# Mutating a nanobody against mouse Josephin-2

Target, mouse Josephin-2: MSQAPEARPSPPSVYHERQRLELCAVHALNNVLQEQLFSQEAADEICKRLAPDSRLNPHRSLLGTGNYDVNVIMAALQGLGLAAVWWDRRRPLSQLALPQVLGLILNLPSPVSLGLLSLPLRRRHWVALRQVDGIYYNLDSKLRAPEALGDEDGVRTFLAAALAQGLCEVLLVVTKEVEEAGCWLNTS

Starting nanobody, numbered sequentially along the chain: QVQLVESGGALVQPGGSLRLSCAASGRTSSISIIRWYRQAPGKEREWVAYILKDDGIILYEDSVKGRFTISRDDARNTVYLQMNSLKPEDTAVYYCAARAEVDKELRKYWGQGTQVTVSS

Folding the sequences together gives this model.
Amino acid sequence: MSQAPEARPSPPSVYHERQRLELCAVHALNNVLQEQLFSQEAADEICKRLAPDSRLNPHRSLLGTGNYDVNVIMAALQGLGLAAVWWDRRRPLSQLALPQVLGLILNLPSPVSLGLLSLPLRRRHWVALRQVDGIYYNLDSKLRAPEALGDEDGVRTFLAAALAQGLCEVLLVVTKEVEEAGCWLNTS
Amino acid sequence: QVQLVESGGALVQPGGSLRLSCAASGRTSSISIIRWYRQAPGKEREWVAYILKDDGIILYEDSVKGRFTISRDDARNTVYLQMNSLKPEDTAVYYCAARAEVDKELRKYWGQGTQVTVSS
């Protein structure tokens, strides 16, 4: 028996938030978790807990218009009983045990544009990658729709290209059990 | 497996109070978040309040802030929603939902709902 009938009510859609650049960390969290679990208000509450004695929010970019930093992402995941593990870019991607991770959050340079003109400046942008129903997706909030990456080889190809361009950082989103076991890394 | 059972729904007058319970059973240690939702007749189900497992962050939807309070009793595996200053607009079926770690994923589980009616 193959897939659901073609007259299916609607594809059980891959959850994908499109949106504002200053909230891309929130979108990446929700996209990797496949549900709107965090809002700007939730992220701000996390920021207050990370810096409780502060008139400034050091975990949000200057002027209150930018993204949240990695500590907010890690704290949000920890609040759900999850963990984030930095991928060591020096390791071959064949050592990444993709079936053991819930998803990935990437930090990438993002071109700055003014209308049709591409500027020589880059902003940092958070992007979620996640498997849904056996297919990996690029859930970048700047995309109109999820971009199918295919199977594990497709994800590894995407990651290899992103890492090759430089200034790419990769977080593995895992359960606490997987983090404690270390099984996100293939040692054999 | 996680099972959720809501209780405490009733008919109350405007301005009244009511406390809902969401009792969890099964692999309750794997629960990472519990949220309350409600669905009024003819409307879409909407988020009301939630509480995170480890850091205790609590958030409320704007229309219920200051009137509703979410809390939990870990010993009883129960999450409560205390509803004060109830309005006719709060009339709905209230559901709890949980996300729980299963097989390296956070799976979603729903309760069956409990009816709250606010009318004079």
């Amino acid at each position: 028996m193959s897939q659901a009938p073609e007259a299916r009510p609607s594809p059980p859609s891959v959850y994908h938030e499109r949106q504002r650049l200053e909230l891309c960390a929130v979108h990446a969290l929700n996209n990797v978790l496949q549900e709107q679990l965090f809002s700007q208000e939730a992220a701000d509450e996390i920021c207050k807990r990370l810096a409780p004695d502060s008139r400034l929010n050091p975990h949000r970019s200057l002027l209150g218009t930018g993204n949240y930093d990695v500590n907010v992402i890690m704290a949000a995941l920890q609040g759900l009983g999850l963990a984030a593990v930095w991928w060591d870019r020096r390791r071959p991607l064949s050592q990444l045990a993709l079936p053991q991770v819930l998803g990935l959050i990437l930090n990438l340079p993002s071109p700055v544009s003014l209308g049709l003109l591409s500027l020589p400046l880059r902003r940092r942008h958070w992007v979620a990658l996640r498997q849904v129903d056996g297919i990996y997706y690029n859930l970048d909030s700047k995309l109109r729709a999820p971009e199918a990456l295919g199977d594990e080889d497709g994800v590894r190809t995407f990651l290899a290209a992103a890492l090759a361009q430089g200034l790419c950082e990769v977080l593995l989103v895992v359960t606490k059990e997987v983090e404690e076991a270390g099984c996100w890394l293939n040692t054999s | 497996q996680v099972q959720l059972v809501e209780s405490g729904g009733a008919l109350v007058q405007p301005g009244g109070s009511l406390r809902l319970s969401c009792a969890a059973s099964g692999r309750t240690s794997s629960i990472s978040i519990i949220r309350w939702y409600r669905q009024a007749p003819g409307k879409e189900r909407e988020w009301v309040a939630y509480i995170l497992k480890d850091d205790g962050i609590i958030l409320y939807e704007d229309s219920v802030k200051g009137r509703f309070t979410i809390s939990r009793d870990d010993a009883r595996n129960t999450v409560y929603l205390q509803m004060n200053s109830l309005k006719p607009e709060d009339t709905a079926v209230y559901y709890c939902a949980a996300r729980a770690e299963v097989d390296k994923e956070l799976r979603k589980y729903w309760g069956q709902g409990t009816q709250v009616t606010v009318s004079s």

Every structure and binding outcome here is a computer prediction rather than a measurement.

## 1. Positions 59 and 104

Is a binder with tryptophan in place of Leu59 and threonine in place of Lys104 predicted to gain affinity, lose it, or neither?

Result: Neither, so the starting design stays. At framework position 59, tryptophan keeps leucine's contact with target Glu41 and trades target Ala42 for Ser39. In CDR3, threonine rests against target Gln100 as lysine does. Binder Lys65 loses its salt bridge to Glu41 at no evident net cost.

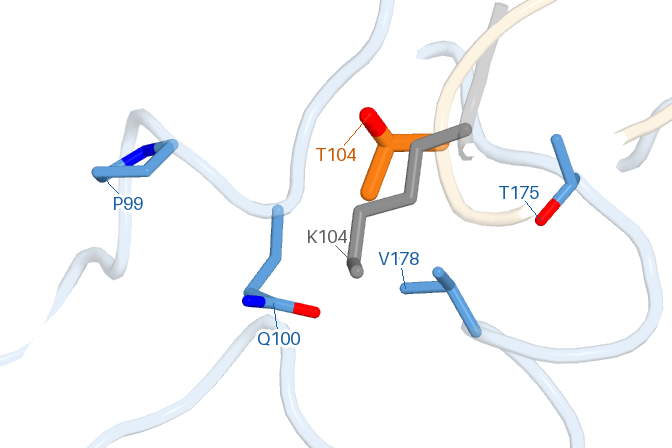
Threonine (orange) in place of Lys104 (gray), with target Pro99, Gln100, Thr175 and Val178 (blue). Only one of the repeated predictions is pictured each time, with dashes for its possible hydrogen bonds; the discussion ignores those that don't recur across predictions.

## 2. Positions 59 and 105

What do isoleucine in place of Leu59 and aspartate in place of Glu105 do to binding?

Result: They enhance predicted binding, and both are carried forward. Isoleucine still touches target Ala42 but meets Glu45 instead of Glu41 along the same helix. In CDR3, the shorter aspartate preserves the salt bridge to target Arg130 and adds contact with target Leu102. Either mutation could be responsible.

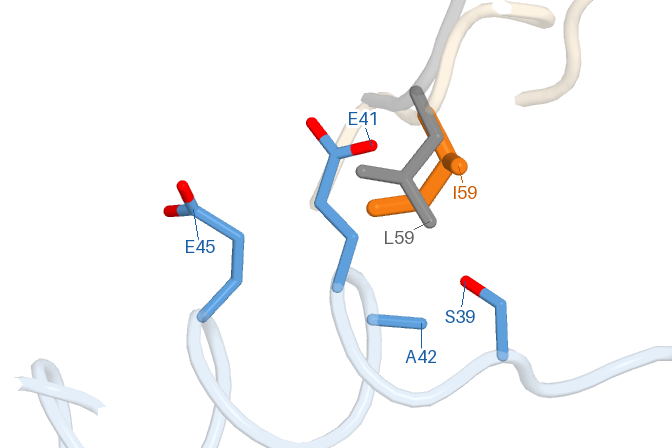
Isoleucine in place of Leu59, with target Ser39, Glu41, Ala42 and Glu45.

## 3. Positions 55 and 105

If the best design so far carried threonine in place of Asp55 and arginine in place of Asp105, would binding get stronger?

Result: No, predicted binding stays about the same, and neither is kept. In CDR2, Asp55 only grazes target Gly79, while threonine leans on target Leu50. Arginine turns the salt bridge with target Arg130 into a meeting of positive charges. The binder shifts and finds other contacts, which may offset that repulsion.

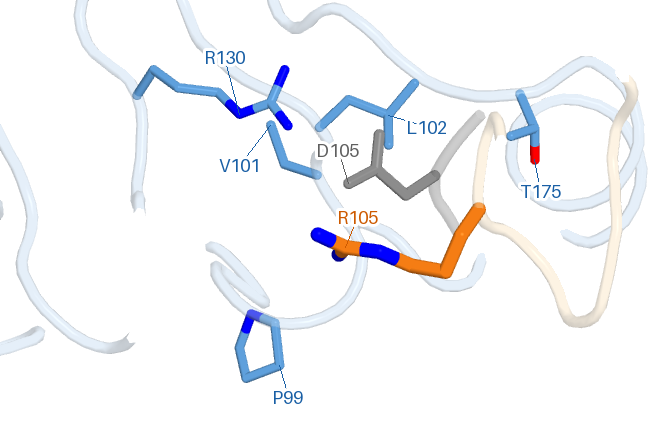
Arginine in place of Asp105, with target Leu102 and Arg130.

## 4. Positions 32, 33, 105 and 108

Consider alanine in place of Ser32, leucine in place of Ile33, arginine in place of Asp105 and leucine in place of Lys108. Would skipping this variant mean missing a better binder?

Result: No, predicted binding declines steeply, and the variant is set aside. In the best design so far, Ser32 and Ile33 of CDR1 touch target Leu80, while Asp105 and Lys108 form salt bridges with target Arg130 and Glu35. The variant cannot be placed reliably, so its contacts are unknown. Arginine at 105 is tolerated in variant 3, which casts suspicion on the other mutations or the combination.

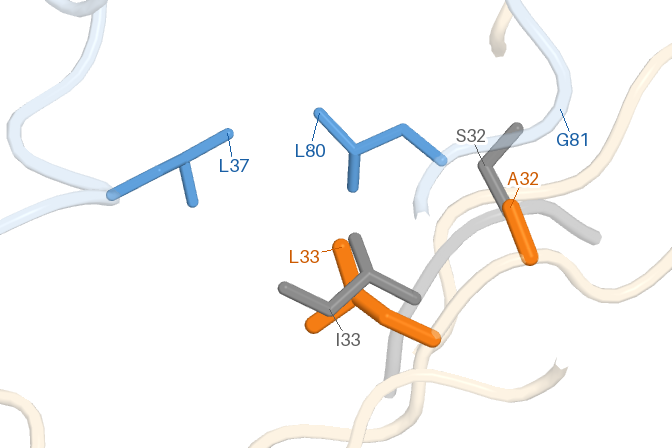
Alanine in place of Ser32 and leucine in place of Ile33, with target Leu37, Leu80 and Gly81.

## 5. Positions 35 and 105

What happens to binding with tyrosine in place of both Arg35 and Asp105?

Result: It is predicted to deteriorate sharply, and neither mutation stays. Arg35 in CDR1 pairs with target Glu35, hydrogen-bonds to the target backbone at Gln36 and lies against target Leu37. No dependable arrangement emerges for the variant. Uncharged tyrosines cannot replace the salt bridges to target Glu35 and Arg130, and their rigid rings may fit poorly.

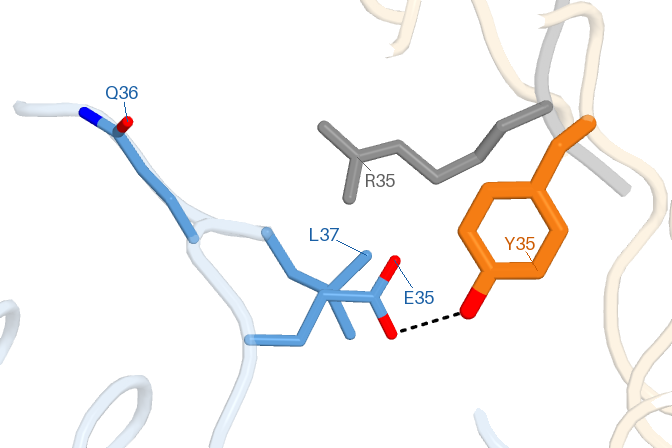
Tyrosine in place of Arg35, with target Glu35, Gln36 and Leu37.

## 6. Positions 50 and 57

Is valine in place of Tyr50, together with tyrosine in place of Ile57, affinity-enhancing, affinity-reducing or neutral?

Result: Strongly affinity-reducing in the prediction, so both are discarded. In CDR2, Tyr50 hydrogen-bonds to the backbone of target Leu37, and Ile57 sits against target Ile46 and Arg49. The variant's placement is uncertain, but valine has no hydroxyl for that bond, and a ring at 57 may crowd the target helix.

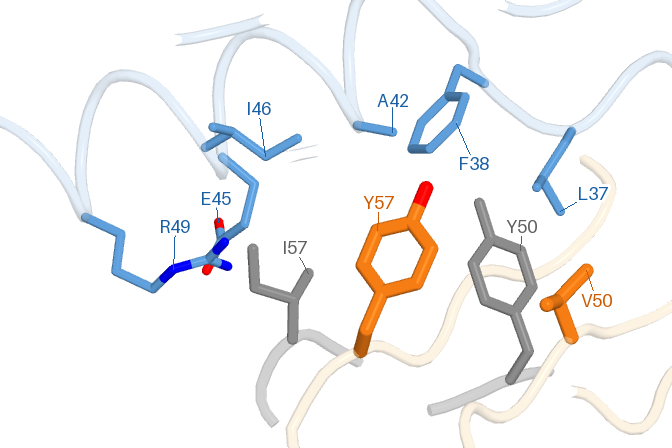
Valine in place of Tyr50 and tyrosine in place of Ile57, with target Leu37, Ile46 and Arg49.

## 7. Positions 54 and 104

How do glycine in place of Asp54 and leucine in place of Lys104 affect binding?

Result: They impair predicted binding and are not kept. Asp54 in CDR2 only brushes the target, whereas glycine makes a backbone hydrogen bond with target Gly79. Leucine, however, loosens lysine's contacts with target Gln100 and Val178. Binder Ser32 also loses its hydrogen bond to target Leu80, and binder Arg35 its salt bridge, losses that may outweigh the gain.

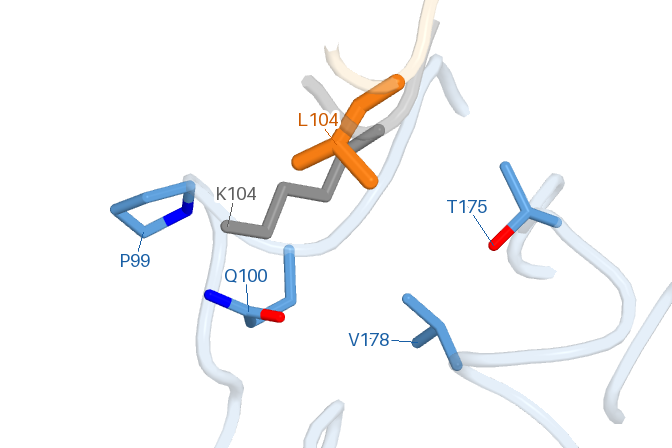
Leucine in place of Lys104, with target Pro99, Gln100, Thr175 and Val178.

## 8. Positions 54, 57, 101 and 105

Would binding strengthen with valine in place of Asp54, serine in place of Ile57, alanine in place of Glu101 and glutamate in place of Asp105?

Result: No, it is expected to stay about level, and the best design so far stands. Valine settles against target Gly79, and alanine in CDR3 adds target Gly81 to the existing Thr175 contact. Meanwhile, serine gives up most of isoleucine's helix contact, and glutamate keeps the bridge to target Arg130 but leaves target Leu102. Gains and losses plausibly cancel.

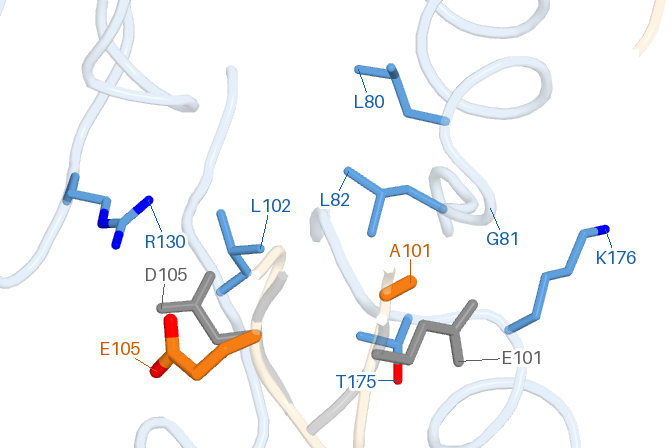
Alanine in place of Glu101 and glutamate in place of Asp105, with target Gly81, Leu102, Arg130 and Thr175.

## 9. Positions 32, 52 and 99

A variant has tyrosine in place of Ser32, histidine in place of Leu52 and serine in place of Arg99. Would dropping it cost us a better binder?

Result: No, it can go, as predicted binding falls greatly. Beforehand, Ser32 and Leu52 meet target Leu80 and Gly79, while Arg99 in CDR3 engages target Glu35 and the Leu33 backbone. The new arrangement is unreliable. Tyrosine may be too bulky at 32, and serine lacks arginine's reach.

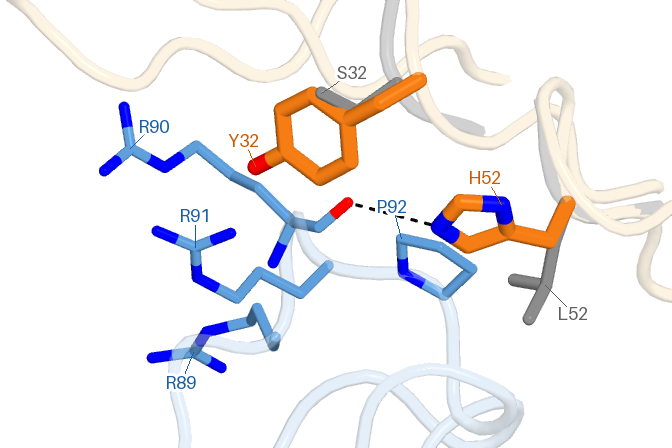
Histidine in place of Leu52 and tyrosine in place of Ser32, with the earlier binder superimposed on the new placement beside target Arg89, Arg90, Arg91 and Pro92.

## 10. Positions 32 and 59

What becomes of binding with isoleucine in place of Ser32 and valine in place of Ile59?

Result: Modelled binding deteriorates badly, and both mutations are left behind. Isoleucine still touches target Leu80, but serine's hydrogen bond to that backbone is gone. The smaller valine keeps target Ala42 and loses Glu45. Since position 59 accepts several hydrophobic side chains, position 32 is the likelier cause, though it is not isolated.

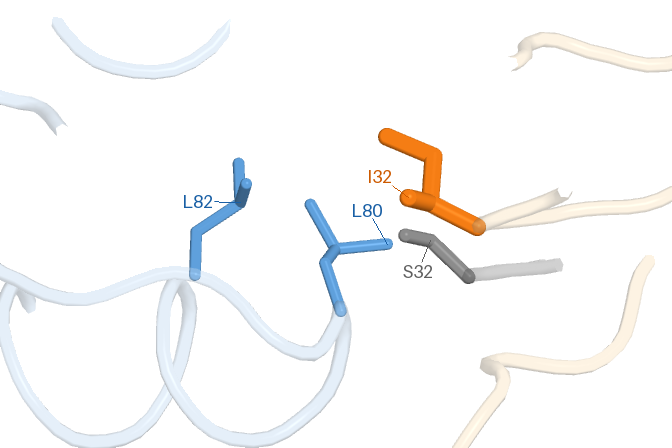
Isoleucine in place of Ser32, with target Leu80 and Leu82.

## 11. Positions 55, 99 and 106

Do glutamate in place of Asp55, histidine in place of Arg99 and phenylalanine in place of Leu106 raise affinity, lower it or leave it alone?

Result: They lower predicted affinity, and none is retained. Glutamate loses aspartate's faint touch on target Gly79. Histidine hydrogen-bonds to target Glu35 but lacks arginine's salt bridge and backbone bond. In CDR3, phenylalanine extends leucine's contact with target Leu82 to target Leu33, Leu80 and Leu102. That wider hydrophobic contact apparently does not make up for the losses.

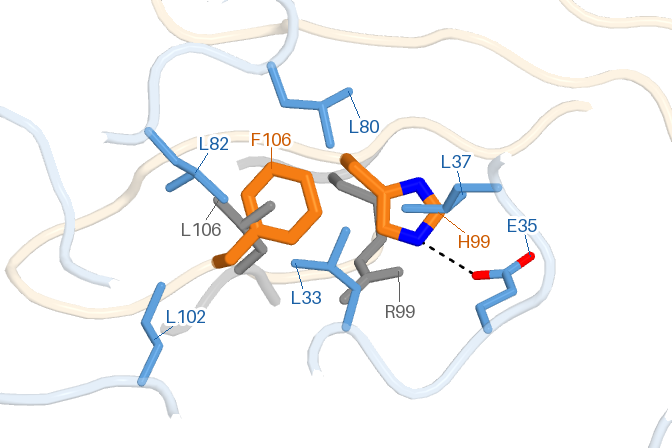
Phenylalanine in place of Leu106 and histidine in place of Arg99, with target Leu33, Glu35, Leu80, Leu82 and Leu102.

## 12. Positions 54, 59 and 101

What is the effect of isoleucine in place of Asp54, leucine in place of Ile59 and proline in place of Glu101?

Result: Predicted binding is greatly enhanced, and all three are carried forward. Isoleucine rests on target Gly79, which aspartate only skims. Leucine, the starting residue, returns to target Glu41 and Ala42. Proline keeps target Thr175 and adds Gly81, while the backbone of binder Asp103 gains a hydrogen bond to Thr175. Nonpolar side chains probably suit these glycines better than acids do, and proline may steady CDR3. Valine and alanine make similar contacts in variant 8 without a net gain, so packing alone may not explain this.

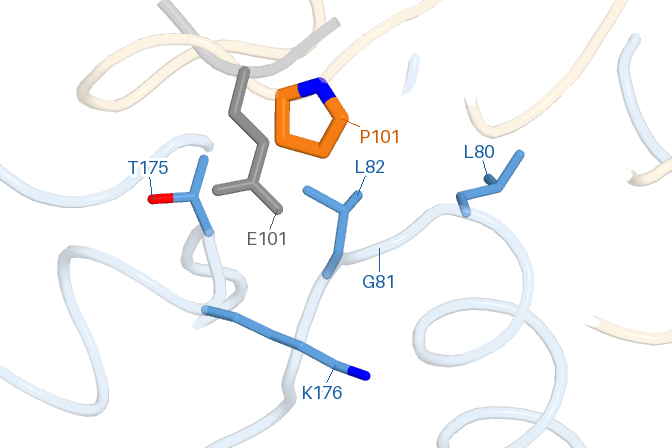
Proline in place of Glu101, with target Leu80, Gly81, Leu82 and Thr175.

## 13. Positions 33, 53, 99 and 102

If the binder carried methionine in place of Ile33, phenylalanine in place of Lys53, tryptophan in place of Arg99 and isoleucine in place of Val102, would it bind more strongly?

Result: Yes, in the prediction, and this becomes the best design so far. Methionine keeps target Leu80 and also reaches Leu37. Tryptophan exchanges arginine's salt bridge for packing against target Glu35 and Leu37. Position 53 has no steady contact before or after, and position 102 gains only a glancing one with target Glu177. Covering hydrophobic Leu37 is a plausible source of the gain, which comes even as binder Arg35 loses its salt bridge too.

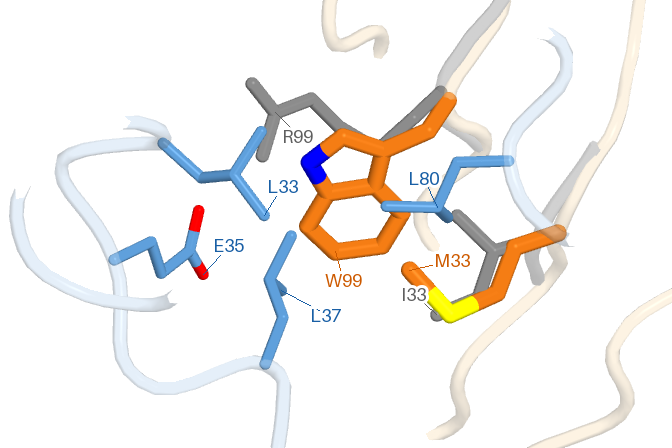
Tryptophan in place of Arg99 and methionine in place of Ile33, with target Leu33, Glu35, Leu37 and Leu80.

## 14. Positions 57 and 103

Would passing over tryptophan in place of Ile57, paired with threonine in place of Asp103, mean missing a better binder?

Result: No, computed binding declines, and the pair is dropped. Tryptophan touches target Glu45 and Arg49 but loses isoleucine's contact with target Ile46. Threonine in CDR3 preserves the backbone hydrogen bonds to target Thr175 and Glu177 and removes a negative charge beside the latter. That looks harmless, so the large ring is the likelier problem.

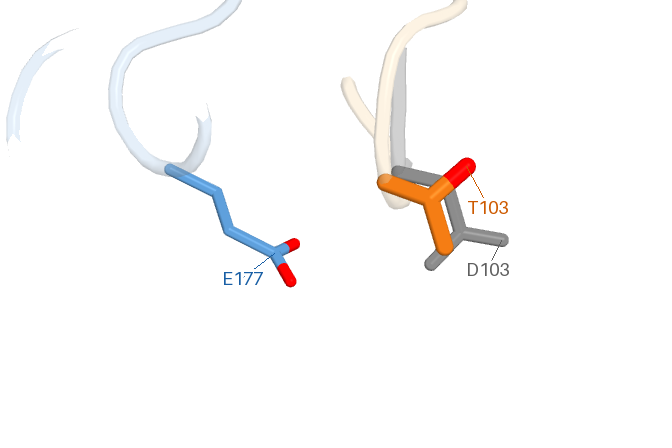
Threonine in place of Asp103, with target Glu177.

## 15. Positions 57 and 103

What happens when the binder carries serine in place of Ile57 and glycine in place of Asp103?

Result: Binding is predicted to stay about level, so neither is adopted. Serine retains just a light touch on target Arg49. Glycine keeps the hydrogen bonds to target Thr175 and Glu177, which need only the binder's backbone. Relief of the repulsion with Glu177 may balance the lost helix packing.

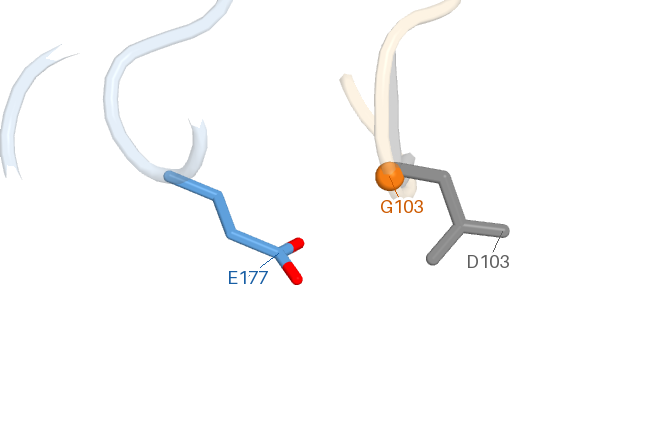
Glycine in place of Asp103, with target Glu177.

## 16. Positions 35 and 54

How would you classify tyrosine in place of Arg35 with histidine in place of Ile54: affinity-enhancing, affinity-reducing or neutral?

Result: Predicted affinity is heavily reduced, and neither is kept. Tyrosine hydrogen-bonds to target Glu35 but gives up arginine's hold on target Gln36 and Leu37, and binder Tyr37 loses its own bond to Glu35. Histidine keeps target Gly79 and adds Gly81. Together with variant 5, this suggests that tyrosine suits position 35 poorly, though it is never tested alone.

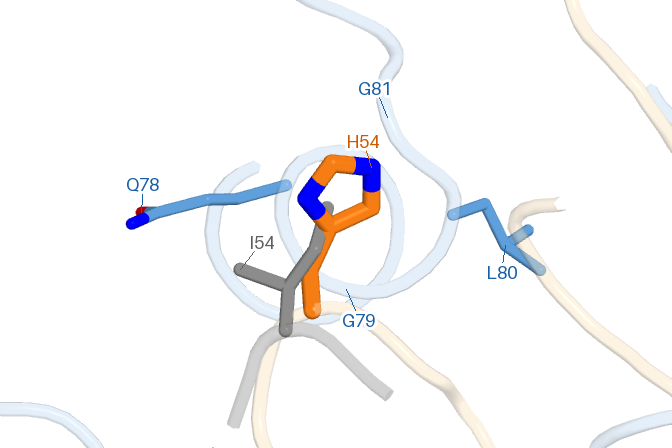
Histidine in place of Ile54, with target Gln78, Gly79, Leu80 and Gly81.

## What does this target want from a binder?

The best design overall is variant 13, predicted to bind far better than the start. It differs from the start by Met33, Phe53, Ile54, Trp99, Pro101, Ile102 and Asp105.

Its sequence: QVQLVESGGALVQPGGSLRLSCAASGRTSSISMIRWYRQAPGKEREWVAYILFIDGIILYEDSVKGRFTISRDDARNTVYLQMNSLKPEDTAVYYCAAWAPIDKDLRKYWGQGTQVTVSS

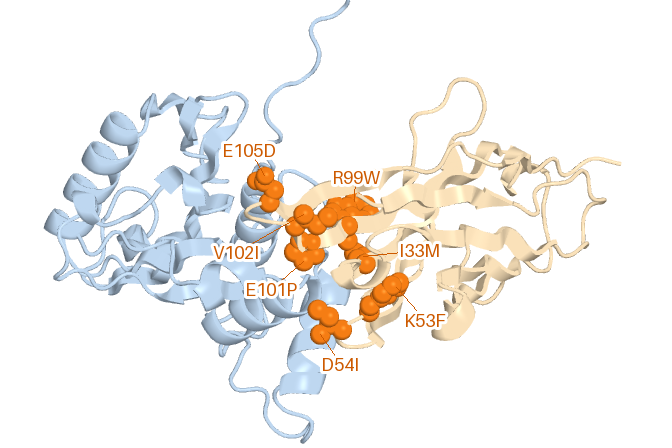
The final complex, with the target pale blue, the binder pale orange and side chains that differ from the start as orange spheres.

The predictions favor nonpolar cover for target Leu37 and the stretch from Gly79 to Gly81, supplied by binder Met33, Leu52, Ile54, Trp99 and Pro101. Along the target helix from Glu41 to Arg49, they favor medium aliphatic side chains at binder positions 57 and 59, although serine at 57 and tryptophan at 59 are tolerated.

They also favor keeping the surrounding polar contacts. Binder Ser32 and Arg35 hydrogen-bond to the target backbone at Leu80 and Gln36, and binder Tyr37 and Lys108 offer target Glu35 a hydroxyl and a positive charge. Binder position 103 holds target Thr175 and Glu177 through its backbone, so its side chain seems to matter less.

Because the mutations come in groups, the warnings remain inferences. The predictions disfavor replacing binder Ser32, putting tyrosine at 35, placing an aromatic ring at 57, and using serine or histidine at 99.